Shaping a nanobody against RecQ-mediated genome instability protein 2

The surface this nanobody covers on RecQ-mediated genome instability protein 2 is largely helical, with hydrophobic side chains next to a cluster of acidic ones. Neighboring strands and loops add lysines and more hydrophobic surface.

Target sequence: MAGDAPGPPVKVLAAQLRGAVRGAGGTWLLGRAEAGRAPLRLRAVWMQGTVLEVERGGARGGSARLQDGSGPFTVLGVEEVPKGRPCLSAGKYVMVMGVVRSCSPEPILRAIKMTDLSENPVHKNMWSLEVEDLQRVIP

Starting nanobody: QLQLVESGGGLVQAGGSMRLSCAASGSISGSIFGWHRQAPGKQRELVAAILNSLTYYDDSVKGRFTISRDNTKNTVYLQMNSLKVEDTAVYYCARADWRDFDEIYWGQGTQVTVSS

Structure prediction before any mutation:
Amino acid sequence: MAGDAPGPPVKVLAAQLRGAVRGAGGTWLLGRAEAGRAPLRLRAVWMQGTVLEVERGGARGGSARLQDGSGPFTVLGVEEVPKGRPCLSAGKYVMVMGVVRSCSPEPILRAIKMTDLSENPVHKNMWSLEVEDLQRVIP
Amino acid sequence: QLQLVESGGGLVQAGGSMRLSCAASGSISGSIFGWHRQAPGKQRELVAAILNSLTYYDDSVKGRFTISRDNTKNTVYLQMNSLKVEDTAVYYCARADWRDFDEIYWGQGTQVTVSS
């Protein structure tokens, strides 16, 4: 337990998470065998997406179903994080930092941070390139 | 406190070329930079963006415009070729970083006017 901090969150797409398998210690493994690389270990992630559906309240602290062009994913605990409540509106484009709870049949995250990015289209247009750019440098 | 200063705009005839520059007061490495434009009476639109070596172009400028950067000069460029009257607009450089609570760092803009 000697002060292990989680690594920095990894940028991912929903389709990548759907293929991940559970690893040790609450982590998930994203395969990169097509690139000849070791699996990418995930714990916390950054994801972006357009809000499709929302549910307010309840035991899960509000939730939103999002999609990033590669597929849908669900974010739990949205009302429990700063700036989360403004993101609970269909059509918003949002950034989420969260902990992966499950990957199949649809990825589910628990939110840690959220931000409404709707005002600048650069984020949506660049997201897949940001994901690619970061993952290229992770050993 | 980041400052962005656009330059290079002016008047040019259709079919001509022009290069816009965006000088940043700090390092541009690892950040997303975009060129946006706003024509009279229209909404501001994203034209091109760059993150390190990766680039994005709006379909209306693809093949005619090239975005690039020089990290040693902290400068982002937009090379505009085969200019059309429809490219007439104020061009803005912007840095986008979603970690800063949606804050977008805009320059003051530089006017590009394409005459027929």

All structures and binding effects here are computed, not measured. Numbering runs sequentially along each chain rather than following an antibody scheme. Every edit is to the binder, and each step starts from the baseline, the best design so far.

Step 1 makes L54R in CDR2, with D102E and I104E in CDR3. L54 rests on target L129 and D133, D102 grazes target T115, and I104 meets target N120. Introduce these edits and what you get is a large improvement in predicted binding. R54 forms salt bridges with target E132 and D133 despite the target's nearby R136, E102 pairs with target K83, and E104 hydrogen-bonds to target N120 and H123. Better charge matching probably helps, though no single edit can take the credit. All three enter the baseline.

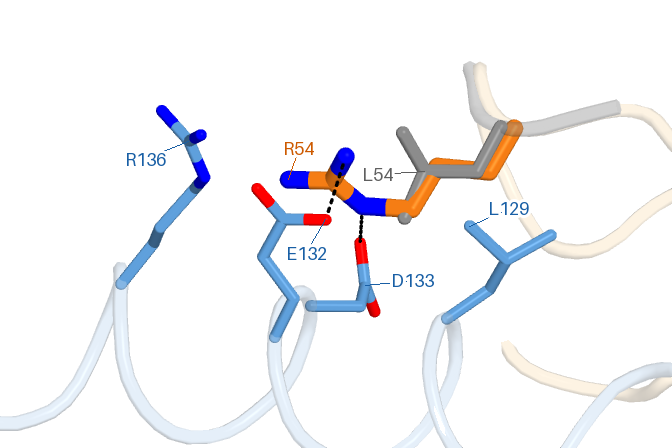
L54R beside target L129, E132, D133 and R136, with the old side chain gray, the new one orange and target residues blue. Here and below, any dashes link polar atoms that lie close in one sampled model; the text goes by what most predictions agree on, which may be fewer bonds.

Step 2 makes T55I in CDR2, where the threonine only brushes target L129. The variant is predicted to gain affinity, and the edit stays. Isoleucine makes the same marginal contact, so the contacts do not explain the gain.

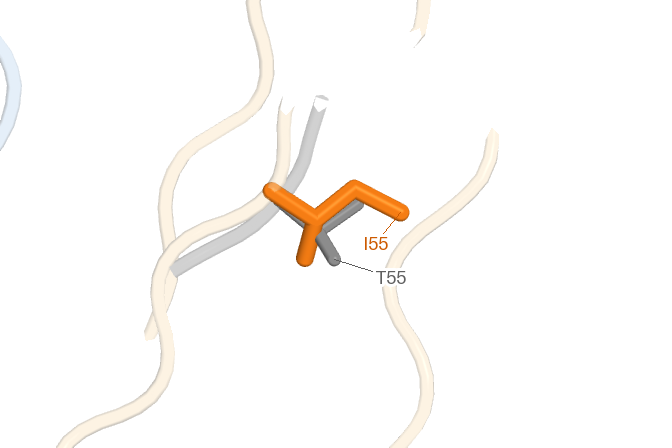
T55I, with no target residue close enough to draw.

Step 3 combines I50Y, L51S and N52R in CDR2. I50 grazes target M126, L51 lies against target E130 and D133, and N52 hydrogen-bonds to that aspartate. The change badly hurts predicted binding and is dropped. The variant cannot be placed reliably on the target, leaving no contacts to interpret.

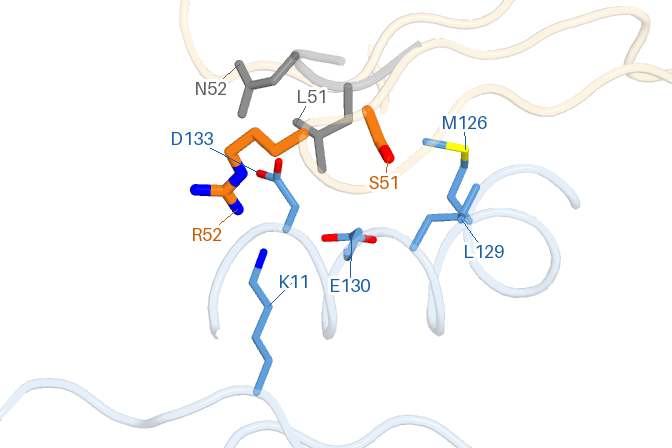
N52R and L51S laid onto the earlier pose, with target K11, M126, L129, E130 and D133.

Step 4 makes W98T, R99Y and F101P in CDR3. W98 spreads across a target patch including K11, W46 and M95, R99 sits near target K11, and F101 touches target K113 and T115. This variant is modelled to bind more tightly and becomes the baseline. T98 makes a backbone hydrogen bond to target K11, Y99 leans on that lysine, and P101 covers target M95 and L117. Relieving repulsion between two positive charges may contribute, while proline takes over some of the tryptophan's hydrophobic contacts.

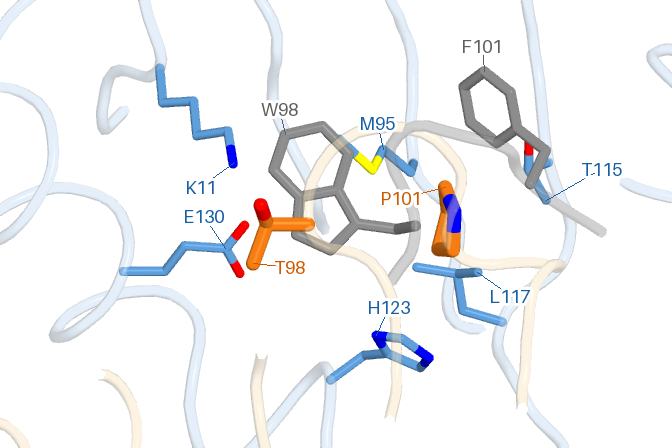
W98T and F101P, the old binder laid onto the new pose, with target K11, M95, T115, L117, H123 and E130.

Step 5 makes L51K, replacing the leucine against target E130 and D133. The result is a steep decline in predicted binding, so leucine stays. K51 forms a salt bridge with target E130 but approaches target K11, and binder N52 loses its hydrogen bond. Repulsion and disturbed neighbors probably outweigh the new pairing.

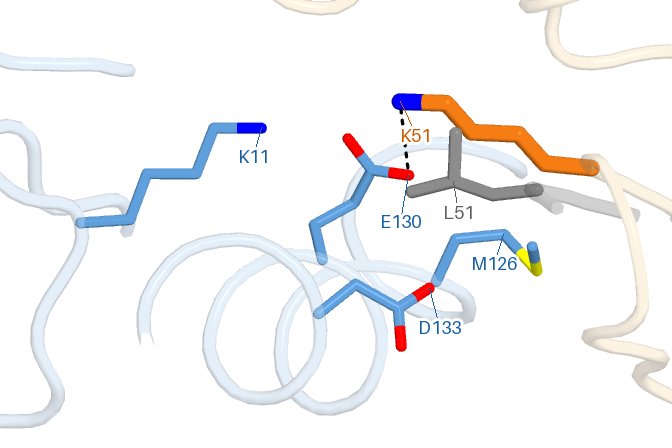
L51K with target K11, M126, E130 and D133.

Step 6 combines L51R, S53K and R54K. L51 touches target E130 and D133, S53 has no lasting partner, and R54 bridges target E132 and D133. The variant is expected to lose affinity and is set aside. R51 pairs with target E130 but sits near target K11, K53 finds no partner, and K54 keeps only the bridge to target E132. Repulsion and the lost bridge are both plausible costs.

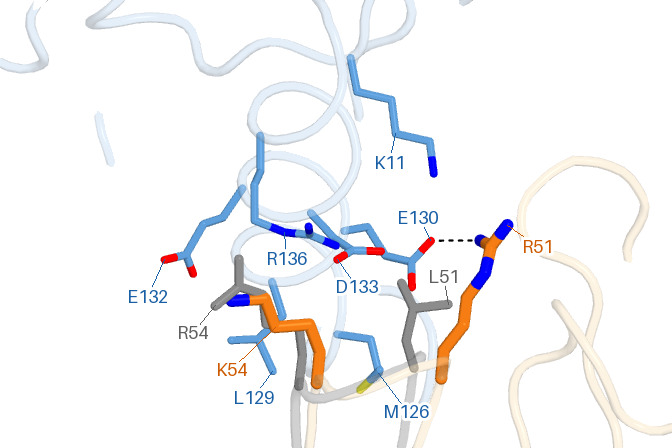
R54K and L51R with target K11, M126, L129, E130, E132, D133 and R136.

Step 7 makes E102W, where the glutamate pairs with target K83 and touches target T115. The change hurts predicted binding and is not kept. Tryptophan retains only the threonine contact, suggesting that bulk does not replace the salt bridge.

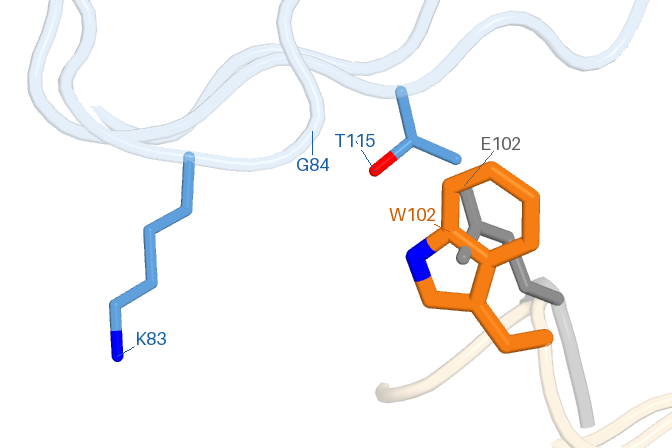
E102W with target K83, G84 and T115.

Step 8 makes I32Y in CDR1, where isoleucine rests on target M126. This variant is computed to bind far less tightly than the baseline, which stands. Tyrosine also reaches target V122 and H123 and hydrogen-bonds to target E130. The added contacts do not explain the loss, though the ring may be too large to sit comfortably against the helix.

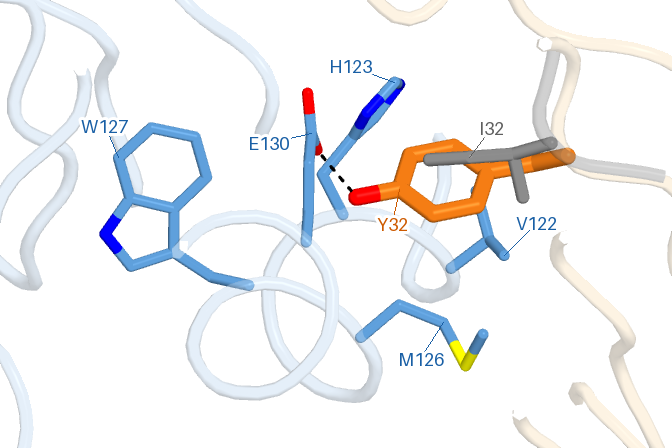
I32Y with target V122, H123, M126, W127 and E130.

Step 9 combines I32Y, A49L and Y99Q. I32 and A49 both touch target M126, while Y99 meets target K11. Introduce these and predicted binding falls sharply, so none is kept. No reliable pose emerges. I32Y is already costly alone, which leaves the other two edits hard to judge.

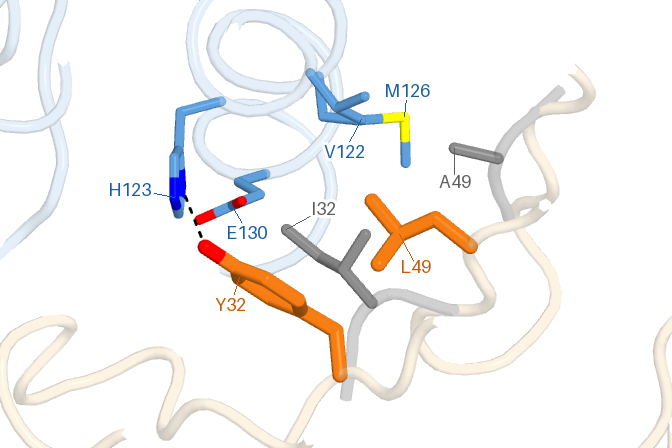
I32Y and A49L with target V122, H123, M126 and E130.

Step 10 makes L51F, N52R and R54M, replacing three residues that all contact target D133. The variant is predicted to lose much of its affinity and is discarded. F51 keeps leucine's partners and R52 gains a salt bridge to target D133, but M54 loses both of arginine's bridges. Moving the positive charge may be a poor trade, although the larger ring could also matter.

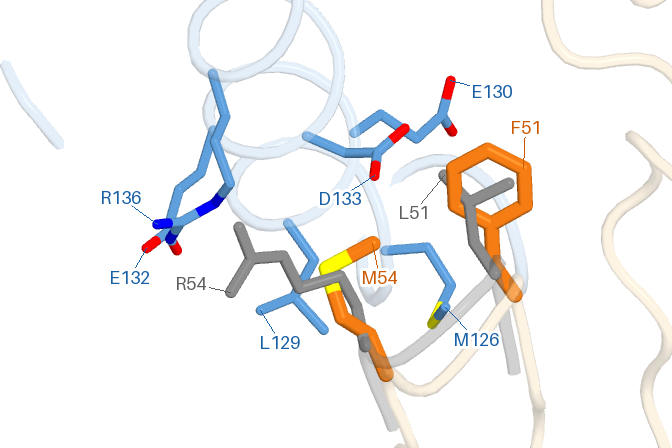
R54M and L51F with target M126, L129, E130, E132, D133 and R136.

Step 11 makes P101A, where proline covers target M95 and L117. The change weakens modelled binding, so proline remains. Alanine reaches only target L117. Lost packing and a more flexible loop are likely costs, even though binder D100 gains a salt bridge to target K113.

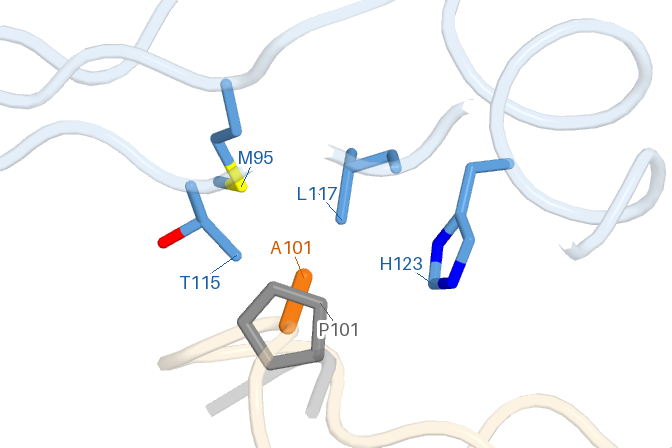
P101A with target M95, T115, L117 and H123.

Step 12 makes S29I and F33M in CDR1, with S53G in CDR2. None of the old residues holds a consistent target contact. The variant is predicted to bind about as tightly as the baseline, which is retained. The replacements find no steady partners either, which probably explains the small effect.

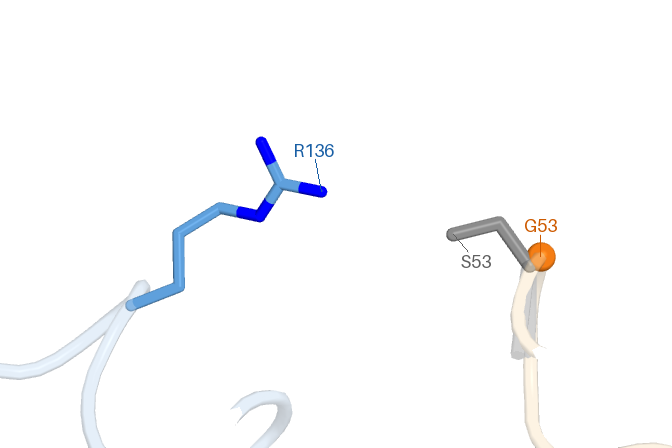
S53G with target R136.

Step 13 combines L51I, Y56N and T98F. L51 touches target E130 and D133, Y56 rests on target N125, and T98 contacts target K11 and E130. What you get is a large decline in computed binding, and the edits are dropped. I51 trades target D133 for M126, N56 hydrogen-bonds to target N125, and F98 reaches target L134. Binder R54 loses its packing against target E132, but the contacts offer no clear cause.

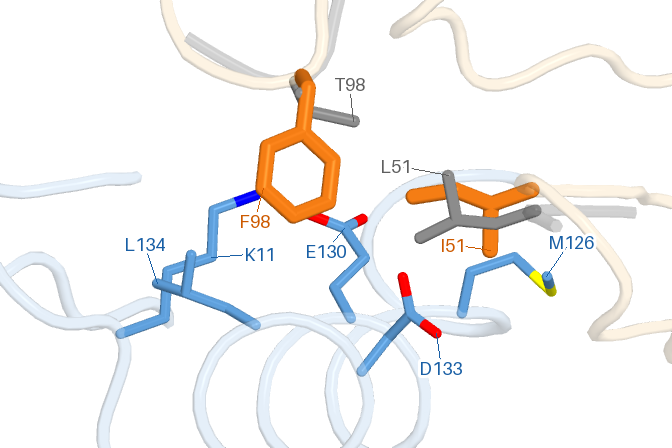
T98F and L51I with target K11, M126, E130, D133 and L134.

Step 14 makes S53W, P101L and E102W. S53 has no steady partner, P101 covers target M95 and L117, and E102 pairs with target K83. The variant is expected to lose affinity heavily and is not carried forward. The pose shifts, with W53 reaching target D133 and R136, and both L101 and W102 meeting target W46 and M95. The added bulk may displace the binder, and the salt bridge at position 102 is gone again.

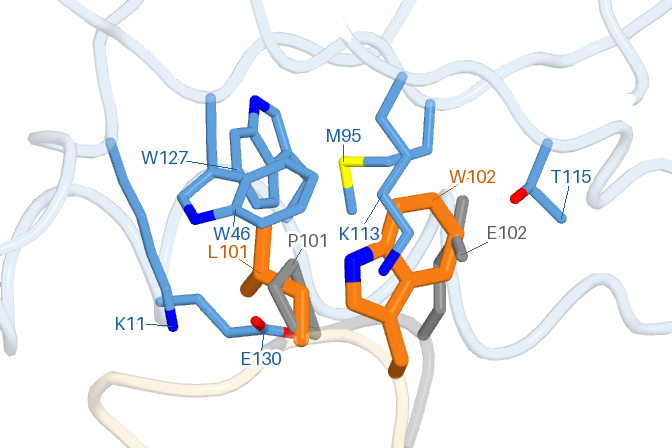
P101L and E102W, the old binder laid onto the new pose, with target K11, W46, M95, K113, T115, W127 and E130.

Step 15 combines I50L, Y56L and T98R. I50 skims target M126, Y56 touches target N125, and T98 meets target K11 and E130. The change greatly hurts predicted binding, so the baseline holds. In a shifted pose, L50 has no steady contact, L56 meets target L129, and R98 pairs with target D133. The binder's framework residue L46 loses target P121 and N125, so the new arrangement may sacrifice packing along the helix.

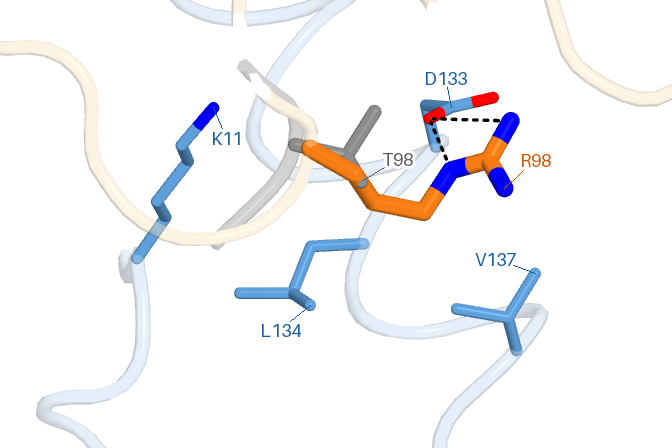
T98R, the old binder laid onto the new pose, with target K11, D133, L134 and V137.

Step 16 makes R54N, T98V and P101H. R54 bridges target E132 and D133, T98 contacts target K11 and E130, and P101 sits on target M95 and L117. This variant is modelled to bind far less tightly and is set aside. V98 preserves threonine's contacts, and H101 adds hydrogen bonds to target Q48, H123 and E130. N54 keeps only target L129, making the lost salt bridges a plausible cause.

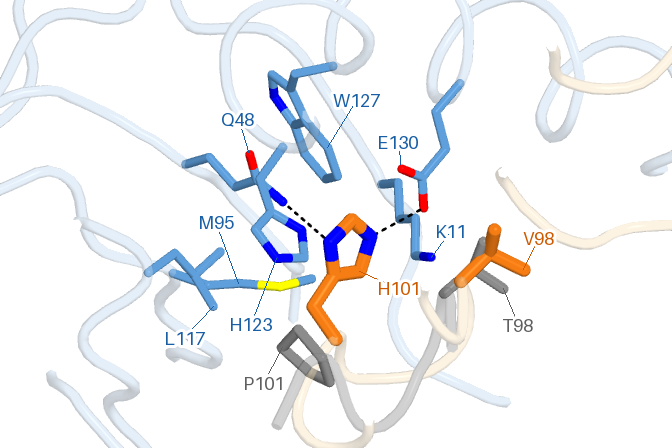
P101H and T98V with target K11, Q48, M95, L117, H123, W127 and E130.

Step 17 combines S53G, T98D and P101E. S53 lacks a regular partner, T98 meets target K11 and E130, and P101 touches target M95 and L117. Introduce these and predicted binding hardly shifts, leaving the baseline in place. None of the new residues makes steady contact, and binder E102 loses its salt bridge. Binder Y99 may compensate through new contacts with target Q48, M95 and K113.

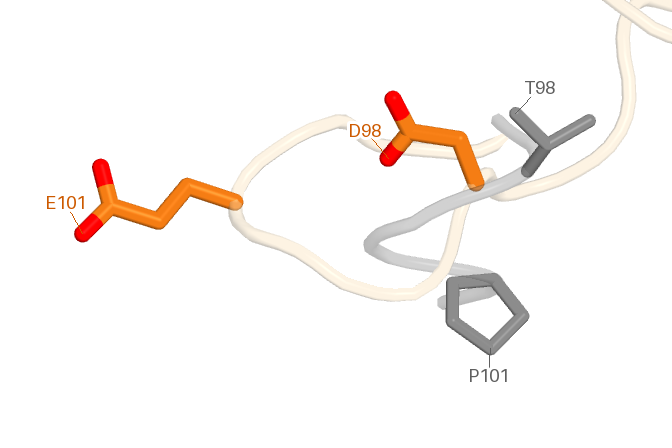
P101E and T98D, the old binder laid onto the new pose, with no target residue close enough to draw.

The best design is the baseline from step 4, carrying L54R, T55I, W98T, R99Y, F101P, D102E and I104E. It is predicted to bind far better than the starting nanobody, with a confidently modelled interface.

Final sequence: QLQLVESGGGLVQAGGSMRLSCAASGSISGSIFGWHRQAPGKQRELVAAILNSRIYYDDSVKGRFTISRDNTKNTVYLQMNSLKVEDTAVYYCARADTYDPEEEYWGQGTQVTVSS

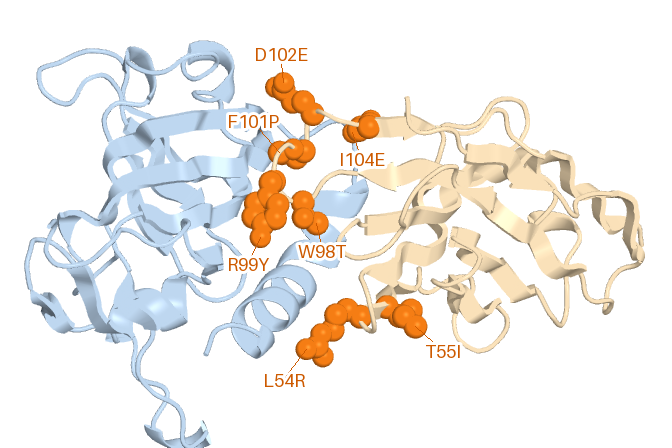
The final complex, with the target pale blue, the binder pale orange and side chains that differ from the start as orange spheres.

Along the target's helical surface, the predictions favor modest hydrophobic side chains: binder I32 and A49 against target M126, and binder L51 against target E130 and D133. They favor arginine at binder position 54, pairing with target E132 and D133, with binder N52 supplying a hydrogen bond and binder L46 and Y56 adding packing. Isoleucine at 55 also helps, for reasons the contacts do not reveal.

In CDR3, the predictions favor uncharged T98 and Y99 beside target K11, proline at 101 over target M95 and L117, and glutamates at 102 and 104 facing target K83 and N120. Several of these are tested only in combination, and the loop has another arrangement that fares about as well. The things to avoid are positive charge near target K11, a bulky ring at binder position 32, and giving up the salt bridges at 54. Extra contacts alone are no guarantee of better predicted binding.